Sequence changes in a nanobody against a MarR family transcriptional regulator

The surface that the nanobody covers is largely helical. One target helix offers a nonpolar stretch of proline, alanine and leucine, then glutamine and lysine further along. Beside it lie a loop with glycine and phenylalanine and a strand rich in arginine, while a helix near the start of the chain adds leucine and aspartate. The target is a MarR family winged helix-turn-helix transcriptional regulator from Actinomycetes, a family of DNA-binding proteins. Structures and binding changes alike are computed by a model that judges predicted interfaces; nothing here is measured.

Target sequence: MTQLHVMRARQLFRDLGLHPGHELLMMYLWDTGPRRQSDLAAAFDTDSASMTRTVQRLERAGFVRRRPDPSDGRATLVETTPAGMALRGQVEKLWADLEDVTTGDMTQDERRVLLHGLERVEDNLAARQRPDPASAD
Starting nanobody sequence: QVQLQESGGGLVQAGGSLRLSCAASGTLDSDSVMGWYRQAPGKEREFVATISTGGSAAYADSVKGRFTISRDNAKNTVYLQMNSLKPEDTAVYYCAVLNFYGRARWYWGQGTQVTVSS

Folding the sequences together gives this model.
């Protein structure tokens, strides 16, 4: 499930010409709501200058905006825009697209099994994209 | 491919009003977002307002309460009603559409000049 959401988000960001990995920041904001820029830097284990550049790129692309934190005017809150929420909608349509593609009267249990199988396929593909760490031959 | 045609810019005195229109040709996804951005000389392009197909709108703080965005989904047209205009609103205003039909992409209009004289 989470891997399918990441795959779709990566595809969307690739289509929009954005840096790989920025999808994870957007997904984090979708789940948490507005967050201080310093909290984002901590959550992603990066320095403040790097997070500032990432946020600026997303803001120029129209997916986030920054505003002063009302509880501390020195802090900056980062939040999604309607365009950023539209990206969430596209990622979440994976479930609706699966229902449309599978057409017919699948039960909830059958859909659960299918989605579990797709997660395993995604896991297998992700493992192939990484160098095999243990095998020399 | 989406093509955007803007209209409604011009010169207006401070305190005045203008209404911008932008018609999109081509196929828009039902999740598309339309909006307006602006760029003043020597500054980066900045967000002004966006509106979803469902009518959810967001505004930059500097225009909230003075500008109203609306959208006619049947005509694929977005409007920006700009009231109580100030000299600092002077900029080129760009219509923008985030579309998801095919691949996700921002489309931009040619821009229309808005000049607010003091």
């Amino acid at each position: 499930m989470t891997q399918l959401h990441v795959m779709r988000a990566r595809q969307l960001f690739r289509d929009l010409g954005l840096h790989p990995g920025h999808e994870l920041l957007m997904m984090y904001l979708w789940d948490t709501g507005p967050r201080r820029q310093s909290d984002l830097a901590a959550a992603f284990d990066t320095d403040s200058a790097s997070m500032t550049r990432t946020v600026q790129r997303l803001e120029r692309a129209g997916f986030v905006r920054r505003r002063p934190d009302p509880s501390d005017g020195r802090a900056t809150l980062v939040e999604t825009t309607p365009a950023g929420m539209a990206l969430r909608g596209q990622v979440e349509k994976l479930w609706a697209d699966l229902e449309d593609v599978t057409t017919g009267d699948m039960t909830q249990d059958e859909r659960r099994v299918l989605l579990h199988g797709l997660e395993r396929v995604e896991d297998n593909l992700a493992a192939r994209q990484r160098p095999d760490p243990a095998s020399a031959d | 491919q989406v093509q955007l045609q803007e209209s409604g810019g011009g010169l207006v005195q401070a305190g005045g009003s203008l209404r911008l229109s932008c018609a999109a040709s081509g196929t828009l996804d039902s999740d598309s977002v339309m909006g307006w951005y602006r760029q003043a000389p020597g500054k980066e392009r900045e967000f002004v307002a966006t509106i979803s197909t469902g009518g959810s709108a967001a505004y930059a703080d500097s225009v909230k309460g003075r500008f109203t965005i609306s959208r006619d989904n049947a005509k694929n047209t977005v409007y920006l009603q700009m009231n109580s205009l100030k000299p600092e609103d002077t900029a080129v205003y760009y219509c923008a559409v985030l579309n998801f039909y095919g691949r996700a992409r921002w489309y931009w209009g040619q821009g229309t000049q808005v000049t607010v004289s003091s």

Residues are numbered sequentially along each chain. In the starting model, the binder's third CDR loop supplies Leu98, Phe100, Arg103, Ala104 and Trp106, and its first two loops reach Pro82, Gln90, Lys93 and Arg65 of the target. Each variant below is compared with the working design, the best sequence so far.

The first variant carries alanine 104 to leucine. Ala104, in the third CDR loop, rests against target Leu16. In our computational screen, this replacement is predicted to weaken binding greatly. The model no longer places the binder with confidence, so no new contact can be read. Leucine is probably too bulky for a spot that alanine fills. The starting sequence remains the working design.

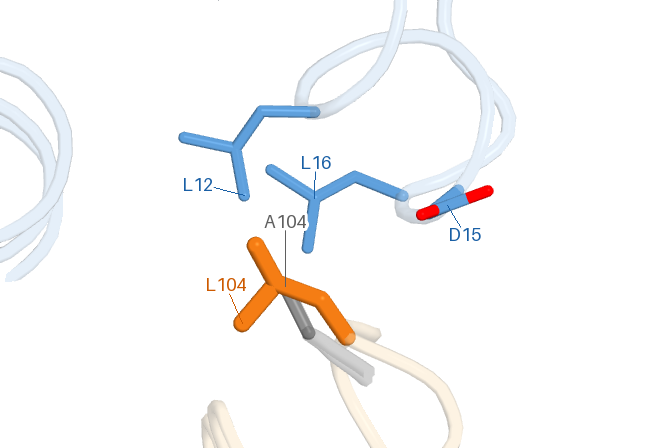
Close-up of alanine 104 to leucine, with the old side chain gray, the new one orange and target residues Leu12, Asp15 and Leu16 blue. In every panel, a dashed line is a polar contact in that particular model; some don't hold up in repeat predictions, and the text doesn't count them.

The next variant carries tyrosine 59 to aspartate, in the second CDR loop, where the backbone of Tyr59 hydrogen-bonds to target Arg65. In comparison to the working design, the binder with this replacement shows a predicted gain in affinity for the target. The backbone hydrogen bond persists, so the listed contacts do not explain the gain; a negative charge near a positive arginine is a plausible reason. Asp59 is carried forward.

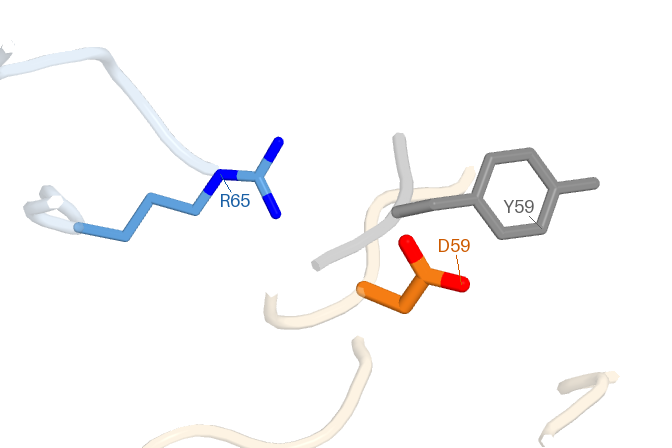
Close-up of tyrosine 59 to aspartate beside target Arg65.

Three replacements come together here: threonine 50 to asparagine and serine 52 to aspartate in the second CDR loop, and tyrosine 101 to valine in the third. Thr50 touches Pro82; Ser52 and Tyr101 have no steady target contact. The sequence containing all three is predicted to bind the target much more tightly. The Asn50 side chain hydrogen-bonds to the backbone of Gly62, Asp52 lies against Pro82, and Val101 still touches nothing steadily. Leu98 gains Leu16 and Ala58 gains Arg65, while Trp106 loses Ala83. The added polar contact may help, but the three effects cannot be separated. All three are kept.

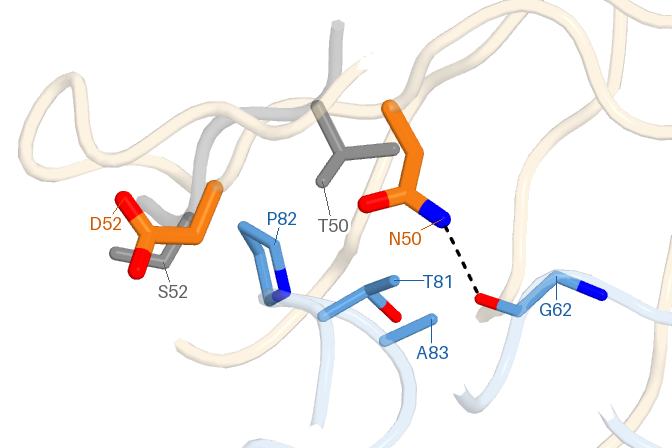
Close-up of threonine 50 to asparagine and serine 52 to aspartate, with target residues Gly62, Thr81, Pro82 and Ala83.

Another triple variant combines asparagine 50 to serine, alanine 58 to leucine and phenylalanine 100 to tyrosine. Asn50 bonds to the Gly62 backbone, Ala58 touches Arg65 and Thr81, and Phe100 covers Ala86, Leu87 and Gln90. In our computational screen, this combination is predicted to weaken binding greatly. The binder's placement becomes uncertain, leaving no reliable contacts to compare and no way to single out one replacement. The working design is unchanged.

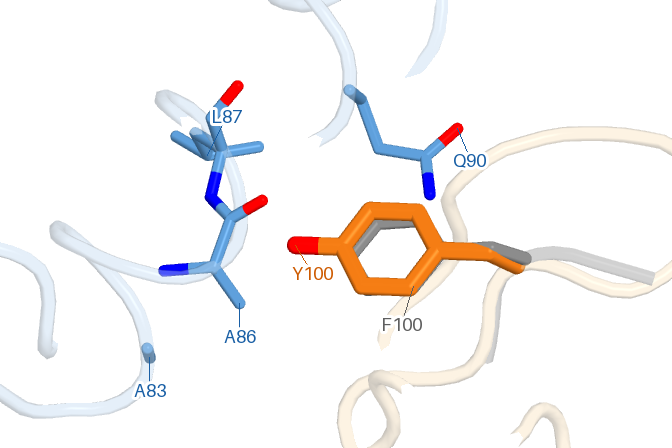
Close-up of phenylalanine 100 to tyrosine, with target residues Ala83, Ala86, Leu87 and Gln90.

Asparagine 99 to aspartate and tryptophan 106 to methionine are both in the third CDR loop. Asn99 has no steady target contact, whereas Trp106 lies against Phe63. In comparison to the working design, the binder carrying both shows a predicted gain in affinity for the target. Asp99 still lacks a steady contact, Met106 only grazes Leu16, Ala61 and Phe63, and Ala58 loses Arg65. These contacts do not account for the gain, and the two contributions remain unresolved. Both replacements join the working design.

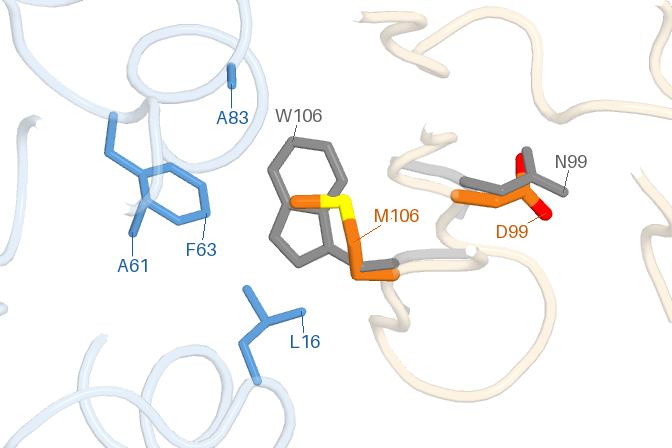
Close-up of tryptophan 106 to methionine and asparagine 99 to aspartate, with target residues Leu16, Ala61, Phe63 and Ala83.

Asparagine 50 to valine is tried alone, at the position whose side chain hydrogen-bonds to the Gly62 backbone. The sequence containing it is predicted to bind the target with about the same tightness. Val50 meets Pro82 instead, while Val33 loses Pro82 and Phe47 loses Thr81. Nonpolar contact with the proline probably offsets the lost hydrogen bond. With no clear advantage, valine is not adopted, and Asn50 stays.

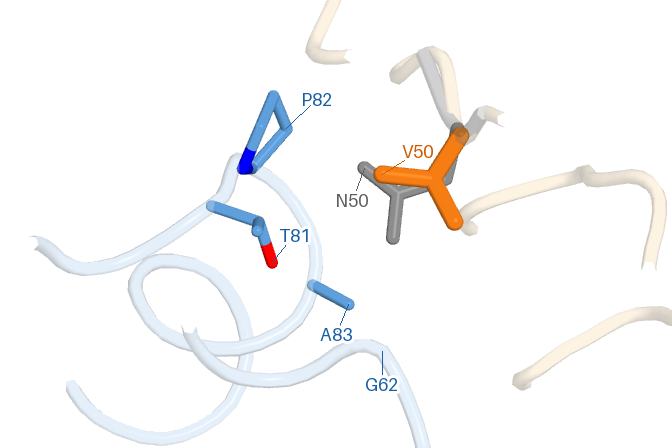
Close-up of asparagine 50 to valine, with target residues Gly62, Thr81, Pro82 and Ala83.

Leucine 98 to aspartate changes a third-loop residue that sits against target Leu16 and Ala83. In our computational screen, this replacement is predicted to weaken binding greatly. The model finds no dependable placement for the variant. A charged side chain is likely a poor match for this nonpolar patch. Leu98 is retained.

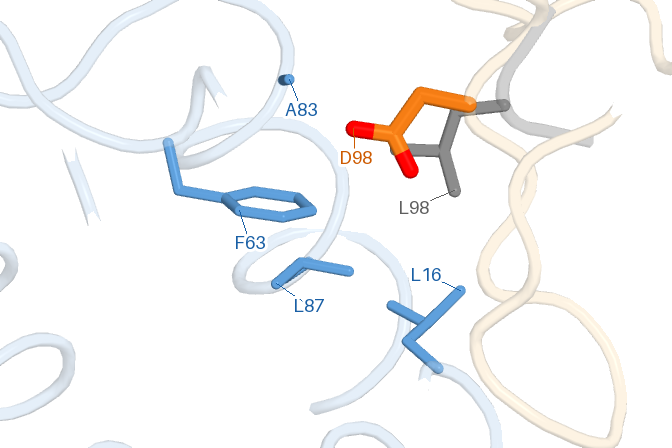
Close-up of leucine 98 to aspartate, the variant laid onto the earlier design's pose, with target residues Leu16, Phe63, Ala83 and Leu87.

The following variant pairs phenylalanine 100 to asparagine with methionine 106 to isoleucine. Phe100 covers Ala86, Leu87 and Gln90; Met106 has only light contact with Leu16, Ala61 and Phe63. In comparison to the working design, the binder carrying the pair shows a large predicted loss of affinity for the target. The pose shifts. Asn100 bonds to Gln90 and, through its backbone, to Lys93, while Ile106 meets Leu16 and Ala104 meets Gln90. Asp31 loses its hydrogen bond to Gln90, and Asp59 loses Arg65. Polar asparagine probably replaces phenylalanine's nonpolar contact poorly, though the pair is not separated. Neither replacement is kept.

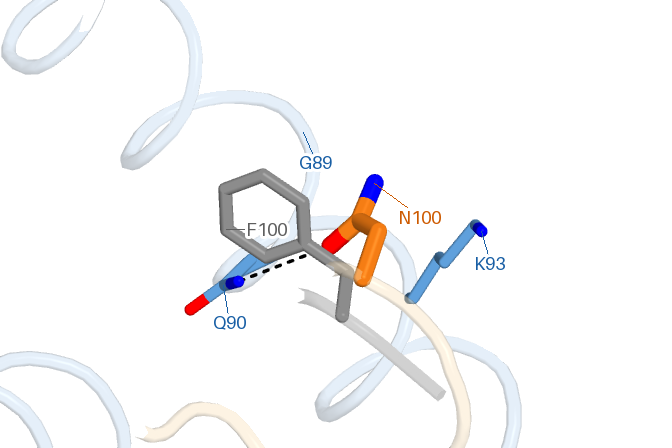
Close-up of phenylalanine 100 to asparagine, the old binder laid onto the new pose, with target residues Gly89, Gln90 and Lys93.

Aspartate 59 to tyrosine is combined with phenylalanine 100 to tyrosine. Asp59 forms a salt bridge and a backbone hydrogen bond with Arg65; Phe100 covers Ala86, Leu87 and Gln90. The sequence containing both is predicted to bind the target much more loosely. Tyr59 barely reaches Arg65, while Tyr100 keeps all three of the old contacts. The lost charge pairing may contribute, but the variant does not isolate it. Asp59 and Phe100 remain.

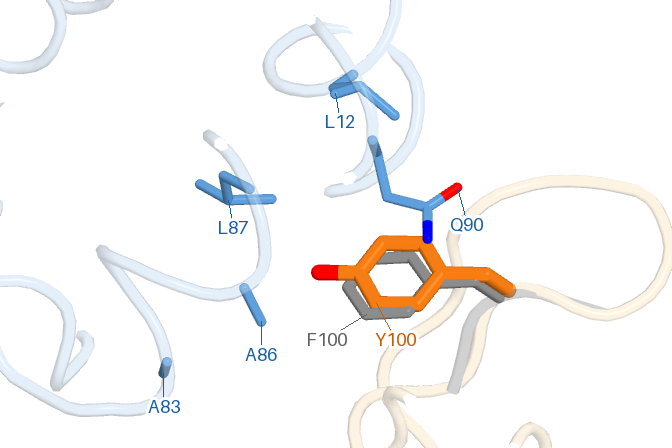
Close-up of phenylalanine 100 to tyrosine, with target residues Leu12, Ala83, Ala86, Leu87 and Gln90.

Asparagine 50 to alanine and phenylalanine 100 to valine remove, respectively, the side chain bonded to the Gly62 backbone and the ring covering Ala86, Leu87 and Gln90. In our computational screen, this pair is predicted to weaken binding greatly. Ala50 only grazes Pro82, and Val100 keeps Ala86 and Gln90 but not Leu87. Ala104 gains Leu12, but Asp31 loses its bond to Gln90 and Asp52 its contact with Pro82. Smaller side chains probably leave the surface less well covered. The working design stands.

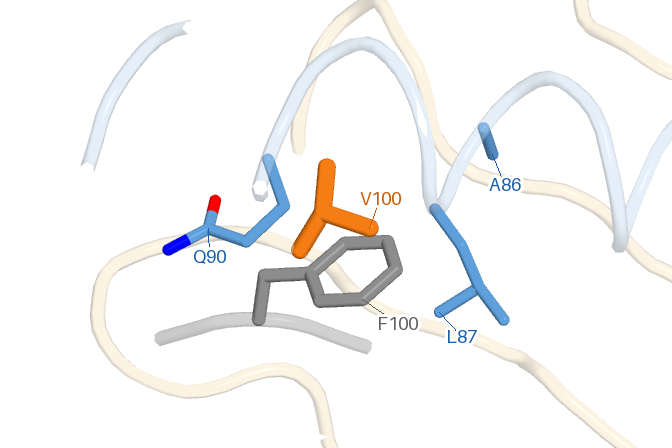
Close-up of phenylalanine 100 to valine, with target residues Ala86, Leu87 and Gln90.

Leucine 98 to tryptophan again alters the residue against Leu16 and Ala83. In comparison to the working design, the binder carrying it shows a large predicted loss of affinity for the target. Trp98 keeps both contacts and adds Phe63; Asn50 bonds to Thr81 and Ala58 touches Arg65. However, Asp31 loses its bond to Gln90, Tyr37 loses Gly62, and Asp59 loses its backbone bond to Arg65. The large ring probably disturbs its surroundings more than its extra contact repays. Leucine is kept.

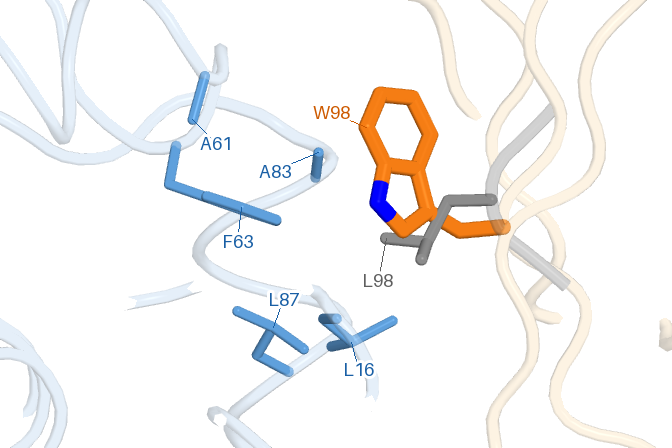
Close-up of leucine 98 to tryptophan, with target residues Leu16, Ala61, Phe63, Ala83 and Leu87.

Valine 33 to leucine, in the first CDR loop, accompanies aspartate 52 to lysine, in the second. Val33 touches Pro82 and Ala83; Asp52 touches Pro82. The sequence containing both is predicted to bind the target much more loosely. Leu33 retains only Ala83, and Lys52 has no steady contact. Leu98 gains Phe63, but Asn50 loses the Gly62 backbone and Asp59 loses Arg65. Lysine's positive charge may suit this arginine-bearing face badly, though leucine's share is unknown. Neither is adopted.

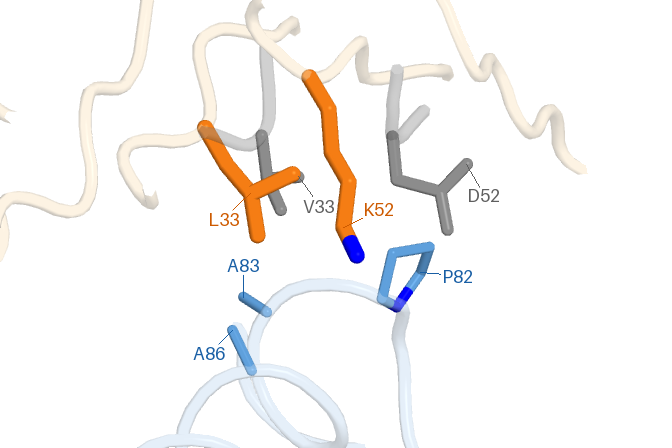
Close-up of valine 33 to leucine and aspartate 52 to lysine, with target residues Pro82, Ala83 and Ala86.

Asparagine 50 to tyrosine, alanine 57 to histidine and phenylalanine 100 to tryptophan form another triple variant. Asn50 bonds to the Gly62 backbone, Ala57 grazes Pro82, and Phe100 covers Ala86, Leu87 and Gln90. In our computational screen, the combination is predicted to weaken binding greatly. The pose shifts: Tyr50 meets Pro82, His57 has no steady contact, and Trp100 adds Leu12 to the old set. Tyr37 bonds to the Gly62 backbone and Met106 meets Phe63, but Val33 loses Pro82 and Ala83, and Glu44 loses its salt bridge with Arg60. The added bulk probably forces the shift, without showing which replacement matters most. The working design is unchanged.

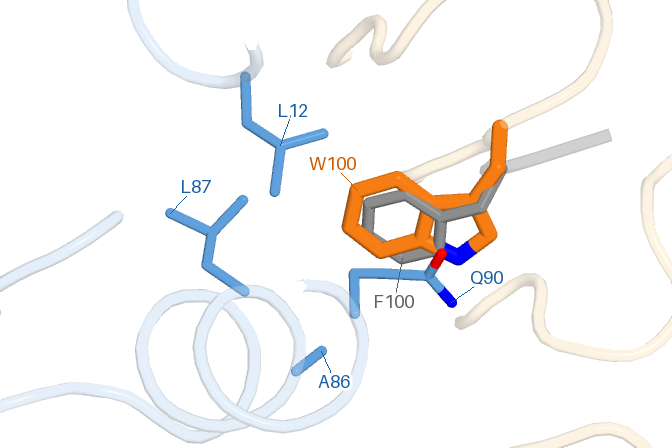
Close-up of phenylalanine 100 to tryptophan, with target residues Leu12, Ala86, Leu87 and Gln90.

Aspartate 31 to threonine, aspartate 59 to serine and arginine 105 to tyrosine span all three CDR loops. Asp31 bonds to Gln90 and pairs with Lys93, Asp59 pairs with Arg65, and Arg105 grazes Leu16. In comparison to the working design, the binder carrying all three shows essentially no predicted change in affinity for the target. Thr31 grazes Ala86 and Gln90, Ser59 grazes Arg65, and Tyr105 touches Leu16 as lightly as before. The contacts do not show what offsets the lost charge pairs. The working design is retained.

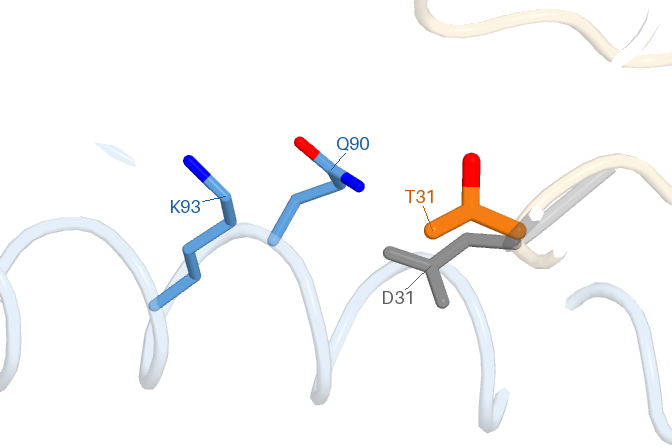
Close-up of aspartate 31 to threonine, with target residues Gln90 and Lys93.

Leucine 98 to tyrosine places a ring with a hydroxyl group against Leu16 and Ala83. The sequence containing it is predicted to bind the target more loosely. Tyr98 keeps Ala83 but loses Leu16. Phe100 gains Phe63, Ala104 gains Leu12, and the Gly102 backbone bonds to Arg8, yet Asp31 loses Gln90 and Tyr37 loses Gly62. The larger, more polar side chain probably fits this patch less well. Leu98 stays.

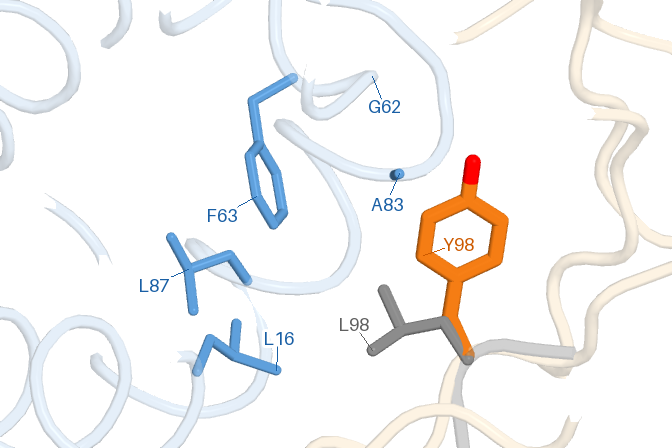
Close-up of leucine 98 to tyrosine, with target residues Leu16, Gly62, Phe63, Ala83 and Leu87.

The best design overall is therefore the one carrying Asn50, Asp52, Asp59, Asp99, Val101 and Met106, with a predicted affinity far better than that of the starting nanobody.

Final nanobody sequence: QVQLQESGGGLVQAGGSLRLSCAASGTLDSDSVMGWYRQAPGKEREFVANIDTGGSAADADSVKGRFTISRDNAKNTVYLQMNSLKPEDTAVYYCAVLDFVGRARMYWGQGTQVTVSS

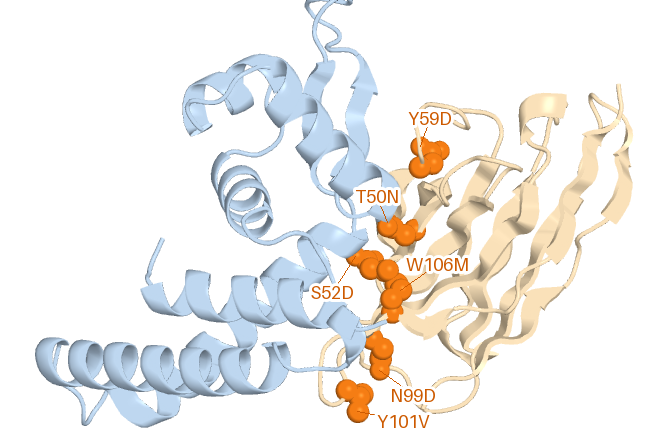
The whole final complex, with the target pale blue, the binder pale orange and the side chains that differ from the start shown as orange spheres.

The predictions favor a binder that sets nonpolar side chains against the target's helices. Position 98 gives the clearest lesson: leucine suits Leu16 and Ala83, while aspartate, tryptophan and tyrosine, each tried alone, are all predicted to bind less well. Position 100 favors phenylalanine over Ala86, Leu87 and Gln90, although every alternative there came with other replacements. Position 104 needs to stay small beside Leu16.

Around the arginine-bearing strand and neighboring loop, acidic and polar side chains are favored. Aspartate at 59 is a predicted improvement over tyrosine, yet a combination containing serine there holds level, so its salt bridge may not be essential. Position 50 accepts asparagine or valine about equally in the model. Aspartate at 52 arrives within a favorable group, and lysine there appears only in an unfavorable pair. Asp31 pairs with Lys93, but threonine is tolerated in combination. The things to avoid are charge or a large ring at 98, added bulk at 104 and, more tentatively, the loss of phenylalanine at 100.